Interviewer: The target is the HTH-type transcriptional regulator MT1864/Rv1816-like C-terminal domain-containing protein from Actinomycetes.

Target sequence: MSGWIFASPIAPPNRRPGSVRHQAALRIEQVLFDLTVELWRTQPFAVHDLAHLPTSLREQLTAYSAAIDGRLPAETAHIFLSCWSRLYGLLCMEILHQLDFAYTDLEPVFEECLRDLAVALGIDDTAA

Starting minibinder sequence: SLSEQIEASSADFRRALQALHDKGGGHDPKLRRKMKEAFKQTLRLHRAYGIEAFENGIADDDDQ

The predicted pose of the binder on its target:
């Protein structure tokens, strides 16, 4: 249990409902998801051609898109999941002290992540 | 509270996005800057919320 902060946002069938840590992870994912859906709907951002992805990745993205009722097409879900993985991975490593070997101040690292996410989602139009 | 601040920053993002959409999706540097700053602020607040949630959960019995 200790050390599993945000480590289980996709829990196995017997996940612990109501855990504050699990609920926090679900809220962060939901927020980024909702923002991405609204953004795609009104200010579409660049996506990668699915035909150029490995078959397994393309099939998984297609299944995920269907599971969320097509709210993000598969190519858009690809960008969202990449952004989510980066954001959540960084937060988990920060909280679990997995970056202390390199950093004593993670604020600039987190800000760089936010900038890169904003670029990926077409929010930051000053980056090429 | 952090929840209230998250709700406020999320609302700021949606307002800026809606305003851009209402202007035909065109370029408006002021609105795009507001949208970017609200996006970042929402995620900053969620980072703070995640850290707080970890601190509240440290009372697990693994250290016994």
């Amino acid at each position: 249990m200790s050390g599993w902060i945000f480590a289980s946002p996709i829990a196995p069938p017997n996940r612990r409902p109501g855990s504050v840590r699990h609920q926090a992870a679900l809220r962060i994912e939901q927020v980024l998801f909702d923002l991405t859906v609204e953004l795609w709907r009104t200010q579409p951002f660049a996506v990668h051609d699915l035909a150029h992805l490995p078959t397994s990745l393309r099939e998984q993205l297609t299944a995920y898109s269907a599971a969320i009722d097509g709210r993000l097409p598969a190519e858009t879900a690809h960008i969202f999941l990449s952004c989510w993985s980066r954001l959540y991975g960084l937060l988990c490593m920060e909280i679990l002290h997995q970056l202390d070997f390199a950093y004593t101040d993670l604020e600039p690292v987190f800000e760089e992540c936010l900038r890169d996410l904003a670029v990926a989602l077409g929010i930051d139009d000053t980056a090429a | 509270s952090l929840s209230e601040q998250i709700e406020a920053s999320s609302a700021d993002f949606r307002r800026a996005l809606q305003a851009l959409h209402d202007k035909g999706g065109g370029h408006d540097p002021k609105l795009r800057r507001k949208m970017k700053e609200a996006f970042k602020q929402t995620l900053r607040l969620h980072r703070a919320y995640g850290i707080e949630a970890f601190e509240n959960g440290i009372a697990d019995d693994d250290d016994q």

Designer: All structures and binding effects here are computed predictions, not experimental measurements.

Interviewer: What do G50->F and I58->L do to the starting binder?

Designer: They are expected to help. Glycine 50, in the binder's second helix, only grazes target I95, whereas phenylalanine rests against A24, A25, Y88, L91 and I95. Loop residue L58 makes no lasting contact, so filling that largely hydrophobic pocket is the likelier cause. This mutant becomes the running best.

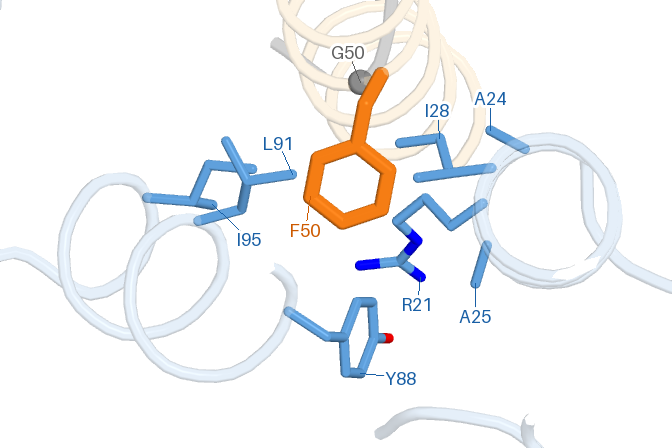
G50->F among target R21, A24, A25, I28, Y88, L91 and I95, with the old side chain gray, the new one orange and target residues blue. These views use one predicted model apiece and draw its polar contacts as dashes; only those that persist from model to model count as bonds in the text.

Interviewer: What about K40->P with D61->S?

Designer: The predicted effect is negative, so both are dropped. Position 40 still touches target L114, and loop position 61 has no stable contact either way. Contacts don't explain the loss, but proline lacks the backbone hydrogen that a helix needs and may distort the second helix.

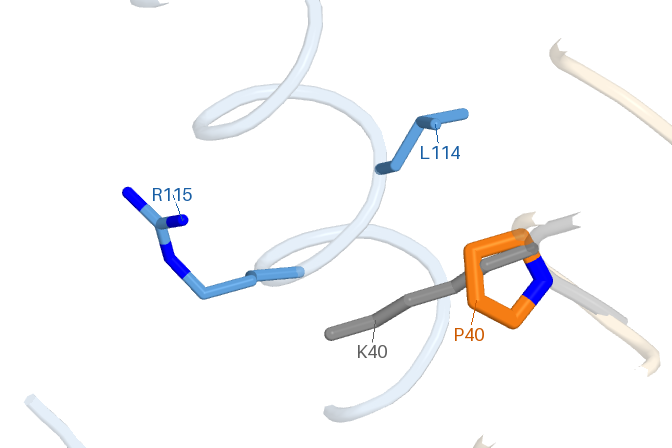
K40->P beside target L114 and R115.

Interviewer: And F13->Y with L17->R, in the first helix?

Designer: They are predicted to be tolerated, without displacing the running best. Tyrosine keeps the contact with target L35 and adds a hydrogen bond to its backbone. Arginine forms a salt bridge with target E38 but gives up leucine's packing against L39 and Q43. The polar gains may simply offset the lost packing.

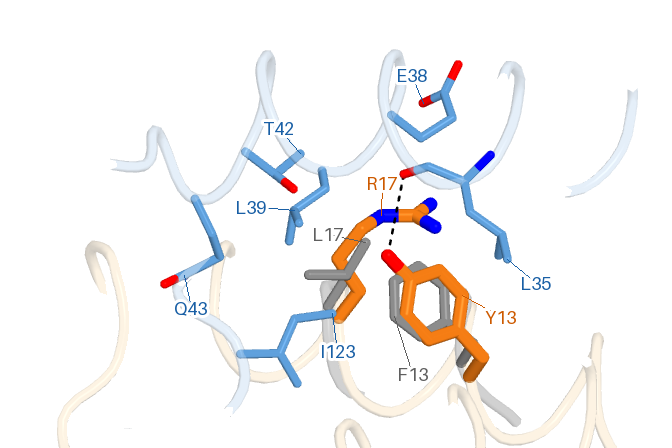
F13->Y and L17->R near target L35, E38, L39 and Q43.

Interviewer: How does K40->E fare alongside E52->Y?

Designer: The predicted effect is neutral, and neither is kept. Glutamate lies against target L114 just as lysine does, which suggests that this contact doesn't depend on charge. Position 52, also in the second helix, stays clear of the target.

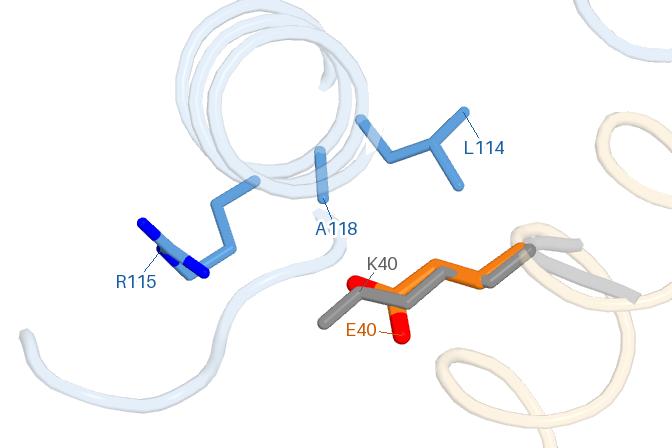
K40->E near target L114, R115 and A118.

Interviewer: What happens with L20->S and G57->D?

Designer: Little change is expected, so the running best stands. In the first helix, serine replaces a glancing contact with target Q43 by a hydrogen bond. The loop aspartate only skims target S19, V20 and R21. Both positions seem peripheral enough to accept polar side chains.

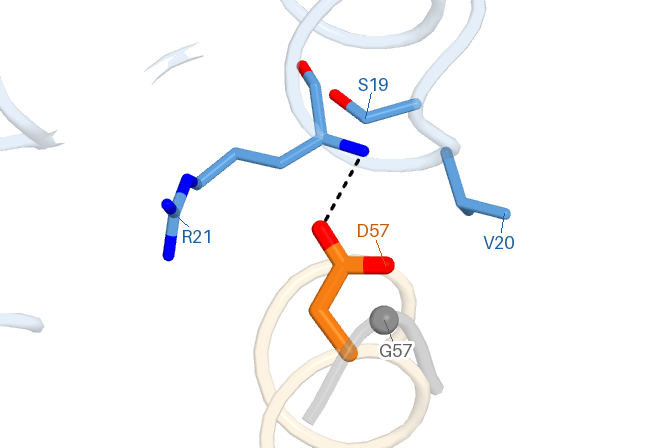
G57->D near target S19, V20 and R21.

Interviewer: Suppose the mutations are I6->L and R32->Y.

Designer: That mutant is predicted to be tolerated, but is not adopted. Position 6 brushes target R27 either way. Binder R32, in the second helix, has a salt bridge with target D125 and hydrogen bonds to Q43 and the backbone of G122 and I123. Tyrosine instead lies against I123 and D124, bonding to the latter's backbone. Binder K36 switches its salt bridge from D124 to D125, perhaps compensating.

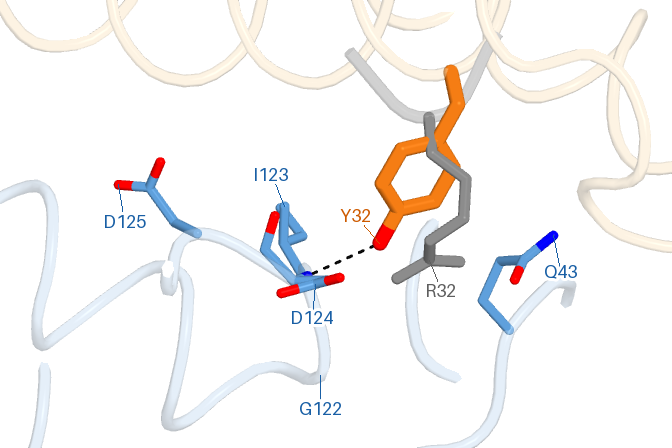
R32->Y with target Q43, G122, I123, D124 and D125.

Interviewer: What about M35->L together with E52->Y?

Designer: This pair is predicted to be advantageous and joins the running best. In the second helix, position 35 trades methionine's contact with target I123 for leucine's with L39, while binder L43 and R44 gain packing on target L35 and L114. Y52 stays off the interface. Leucine may seat the helix better, though neither mutation is tested alone.

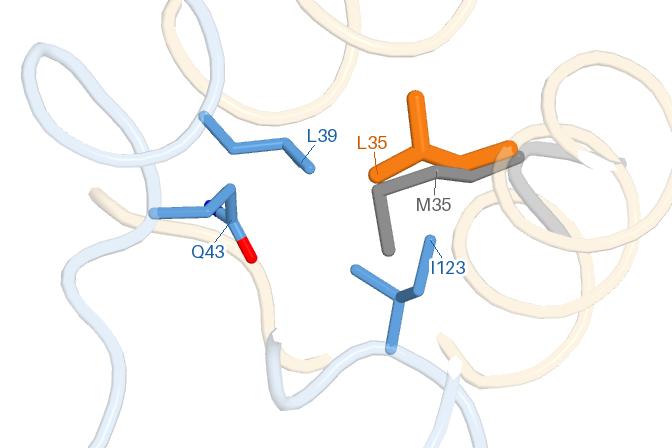
M35->L near target L39, Q43 and I123.

Interviewer: How do Q5->R and H46->L compare with that?

Designer: Their predicted effect is positive, and both are carried forward. Histidine 46, in the second helix, touches target R27, I28 and V31. Leucine keeps only the two hydrophobic partners, which plausibly suit it better than a polar ring. R5 makes no lasting contact, but in its helix S3 gains a hydrogen bond to target R27 and R14 a salt bridge with E38. Either mutation could contribute.

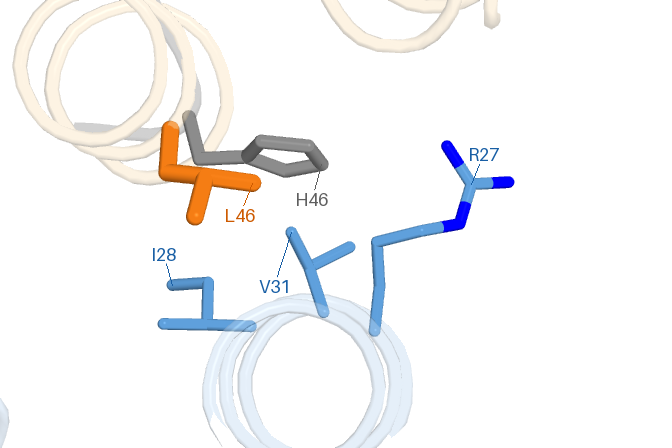
H46->L beside target R27, I28 and V31.

Interviewer: And L20->I with G25->S?

Designer: No real difference is predicted, and they are set aside. Isoleucine grazes target Q43 as leucine does, while serine in the loop between the helices loses glycine's faint contact with that same residue. There seems to be little at stake at this edge.

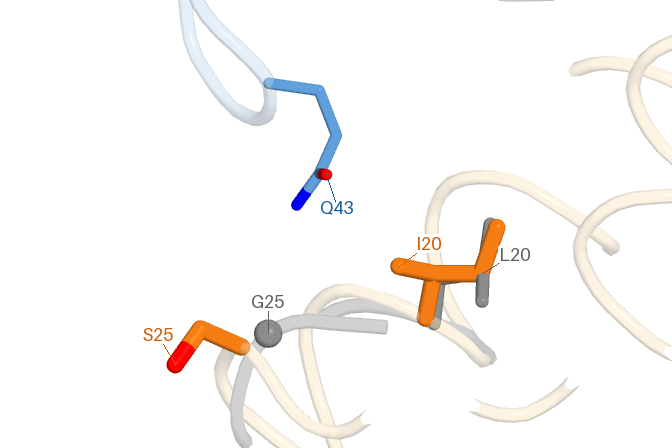
L20->I and G25->S near target Q43.

Interviewer: What is the outcome for L17->F and I51->A?

Designer: They are expected to hurt badly and are rejected. Phenylalanine keeps leucine's contacts with target E38, L39 and Q43 and adds T42. Alanine, in the second helix, retains only a light touch on target I95. Elsewhere, binder R32 loses its bridge to target D125, and binder T42 and L43 lose packing on target L35 and L87. The bulky ring may pry the second helix away, but I51->A could share the blame.

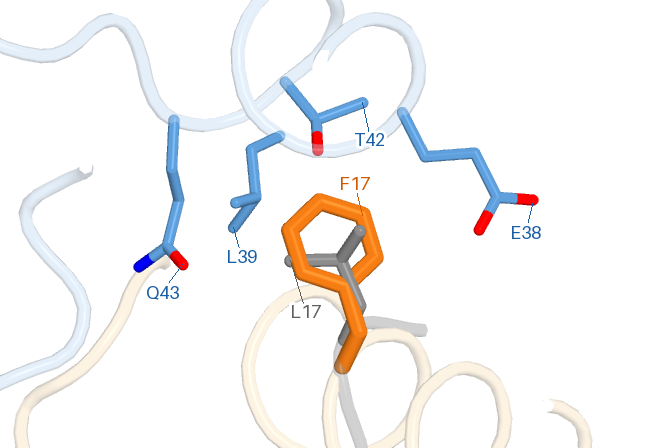
L17->F with target E38, L39, T42 and Q43.

Interviewer: What about F39->P with G57->D?

Designer: The mutant is predicted to be severely damaging, so the running best stays. Binder F39 nests among target L32, L117, A118, L121 and I123, whereas proline reaches only L35 and I123. D57 now leans on target R21. Since G57->D is tolerated in an earlier mutant, the proline is the likely cause, both vacating a hydrophobic pocket and straining the second helix.

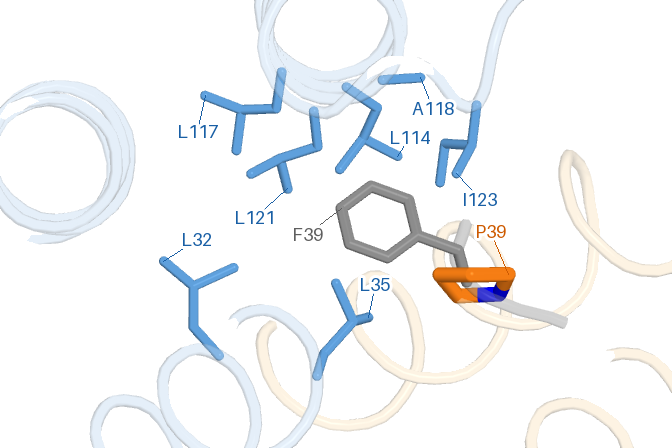
F39->P among target L32, L35, L117, A118, L121 and I123.

Interviewer: And if K40->R is combined with F50->G?

Designer: That is expected to hurt, and neither is retained. Arginine keeps target L114, adds R115 and forms a salt bridge with E111. Glycine, however, abandons the ring's contacts with target R21, A24, I28, Y88, L91 and C92, leaving a trace of contact with I95, and the binder shifts position. Together with the first mutant, this suggests that filling the pocket matters more than an extra charge pair.

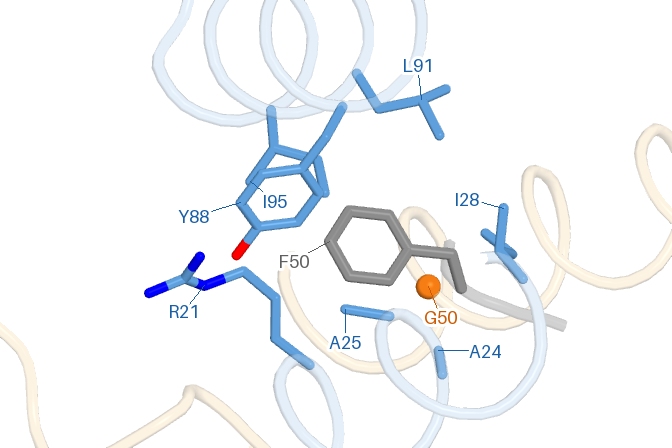
F50->G amid target R21, A24, I28, Y88, L91 and I95.

Interviewer: How about L35->V and K36->Y?

Designer: Their predicted effect is neutral, leaving the running best unchanged. Binder L35 now sits against target I123, and valine does likewise. Next door, tyrosine keeps lysine's contact with target D124 and exchanges I123 for A118 and D125. This stretch seems to accommodate different shapes.

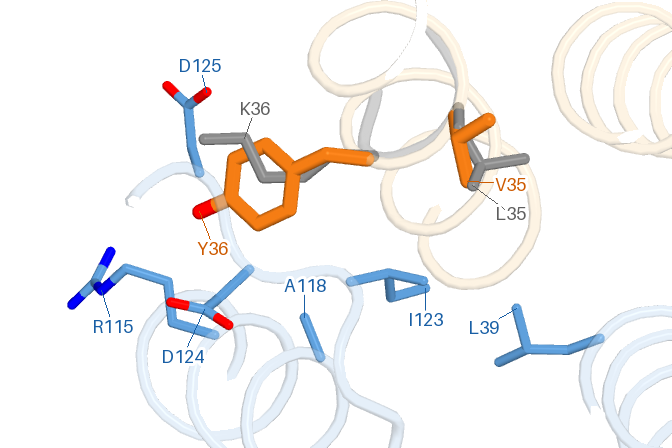
L35->V and K36->Y near target A118, I123, D124 and D125.

Interviewer: What do Y49->M and I51->H bring?

Designer: They are predicted to be tolerated, but are not kept. Methionine preserves tyrosine's packing on target A24 and R27 and adds I28. Histidine turns faint contacts with target E94 and I95 into firmer ones, including a hydrogen bond to E94. Binder T42 and L43 lose packing further along the same helix, which may cancel those gains.

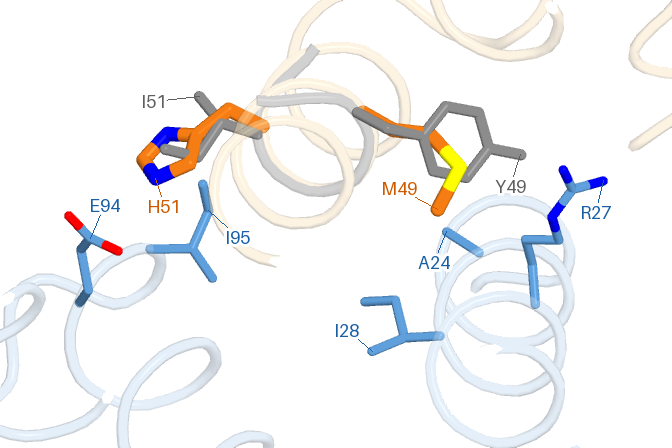
Y49->M and I51->H with target A24, R27, I28, E94 and I95.

Interviewer: And K36->E with A59->Y?

Designer: The predicted effect is negligible, so neither is adopted. Glutamate rests on target I123 and D124 as lysine does, although binder R32 loses its salt bridge with D125. The loop tyrosine only brushes target V20. Even beside two aspartates, the charge at position 36 appears to matter little.

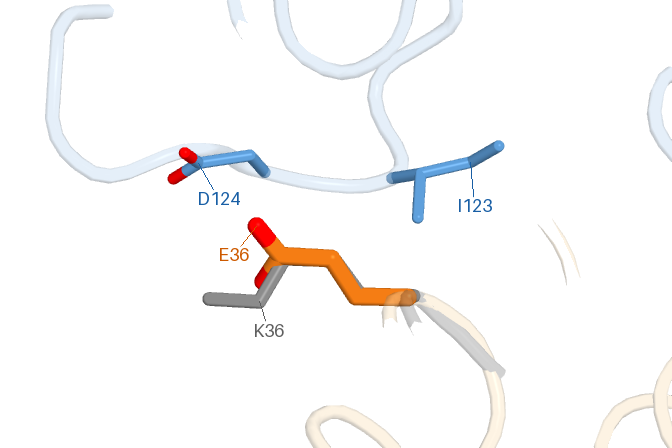
K36->E beside target I123 and D124.

Interviewer: What happens with K40->Y and L58->A?

Designer: They are expected to make little difference, and the running best holds. Tyrosine extends beyond target L114 to R115 and A118 and hydrogen bonds to D124, while loop alanine loses a faint touch on V20. Binder R14, F39 and R44 each give up a contact, so the interface may be rearranged rather than improved.

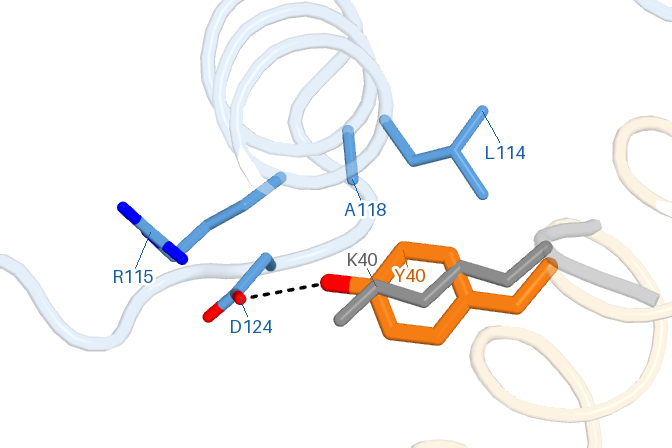
K40->Y with target L114, R115, A118 and D124.

Interviewer: Which design comes out best overall?

Designer: The one carrying Q5->R, M35->L, H46->L, G50->F, E52->Y and I58->L. It is predicted to bind far better than the start, with a confidently modelled interface.

Final sequence: SLSERIEASSADFRRALQALHDKGGGHDPKLRRKLKEAFKQTLRLLRAYFIYAFENGLADDDDQ

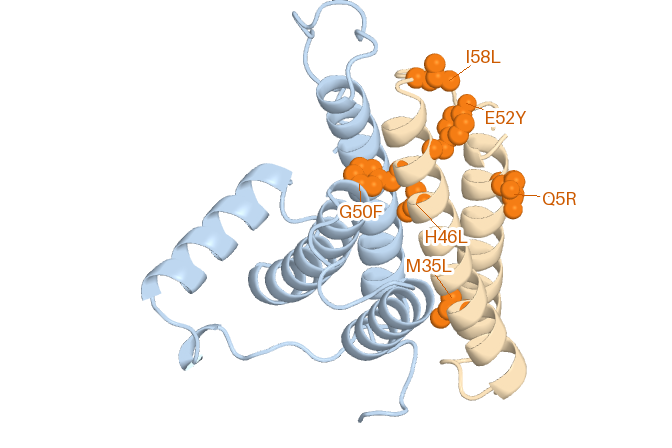
The whole final complex, with the target pale blue, the binder pale orange and side chains that differ from the start as orange spheres.

Interviewer: So what does this target want from a binder?

Designer: The predictions favor an intact helix presenting a hydrophobic face with two aromatic anchors. Binder F39 fills the pocket around target L32, L117 and L121, and F50 the one around Y88, L91 and I95. Between them, binder L43 meets target L87 and L114, and L46 meets I28 and V31. Binder position 35 suits an aliphatic residue, while F13 and L17 on the first helix cover target L35 and L39.

Arginines supply complementary charge in the model: binder R14 pairs with target E38, R32 with D125, R44 with E111, and R47 with E94 and E107. R32 appears replaceable, and the other three are untested. Positions 20, 36 and 40 accept varied side chains, but extra contacts there bring no clear predicted gain.

Because the mutations come in pairs, individual effects remain inferences. Still, the predictions argue against proline in the second helix, against stripping either aromatic anchor, and against combining a bulky ring at 17 with alanine at 51.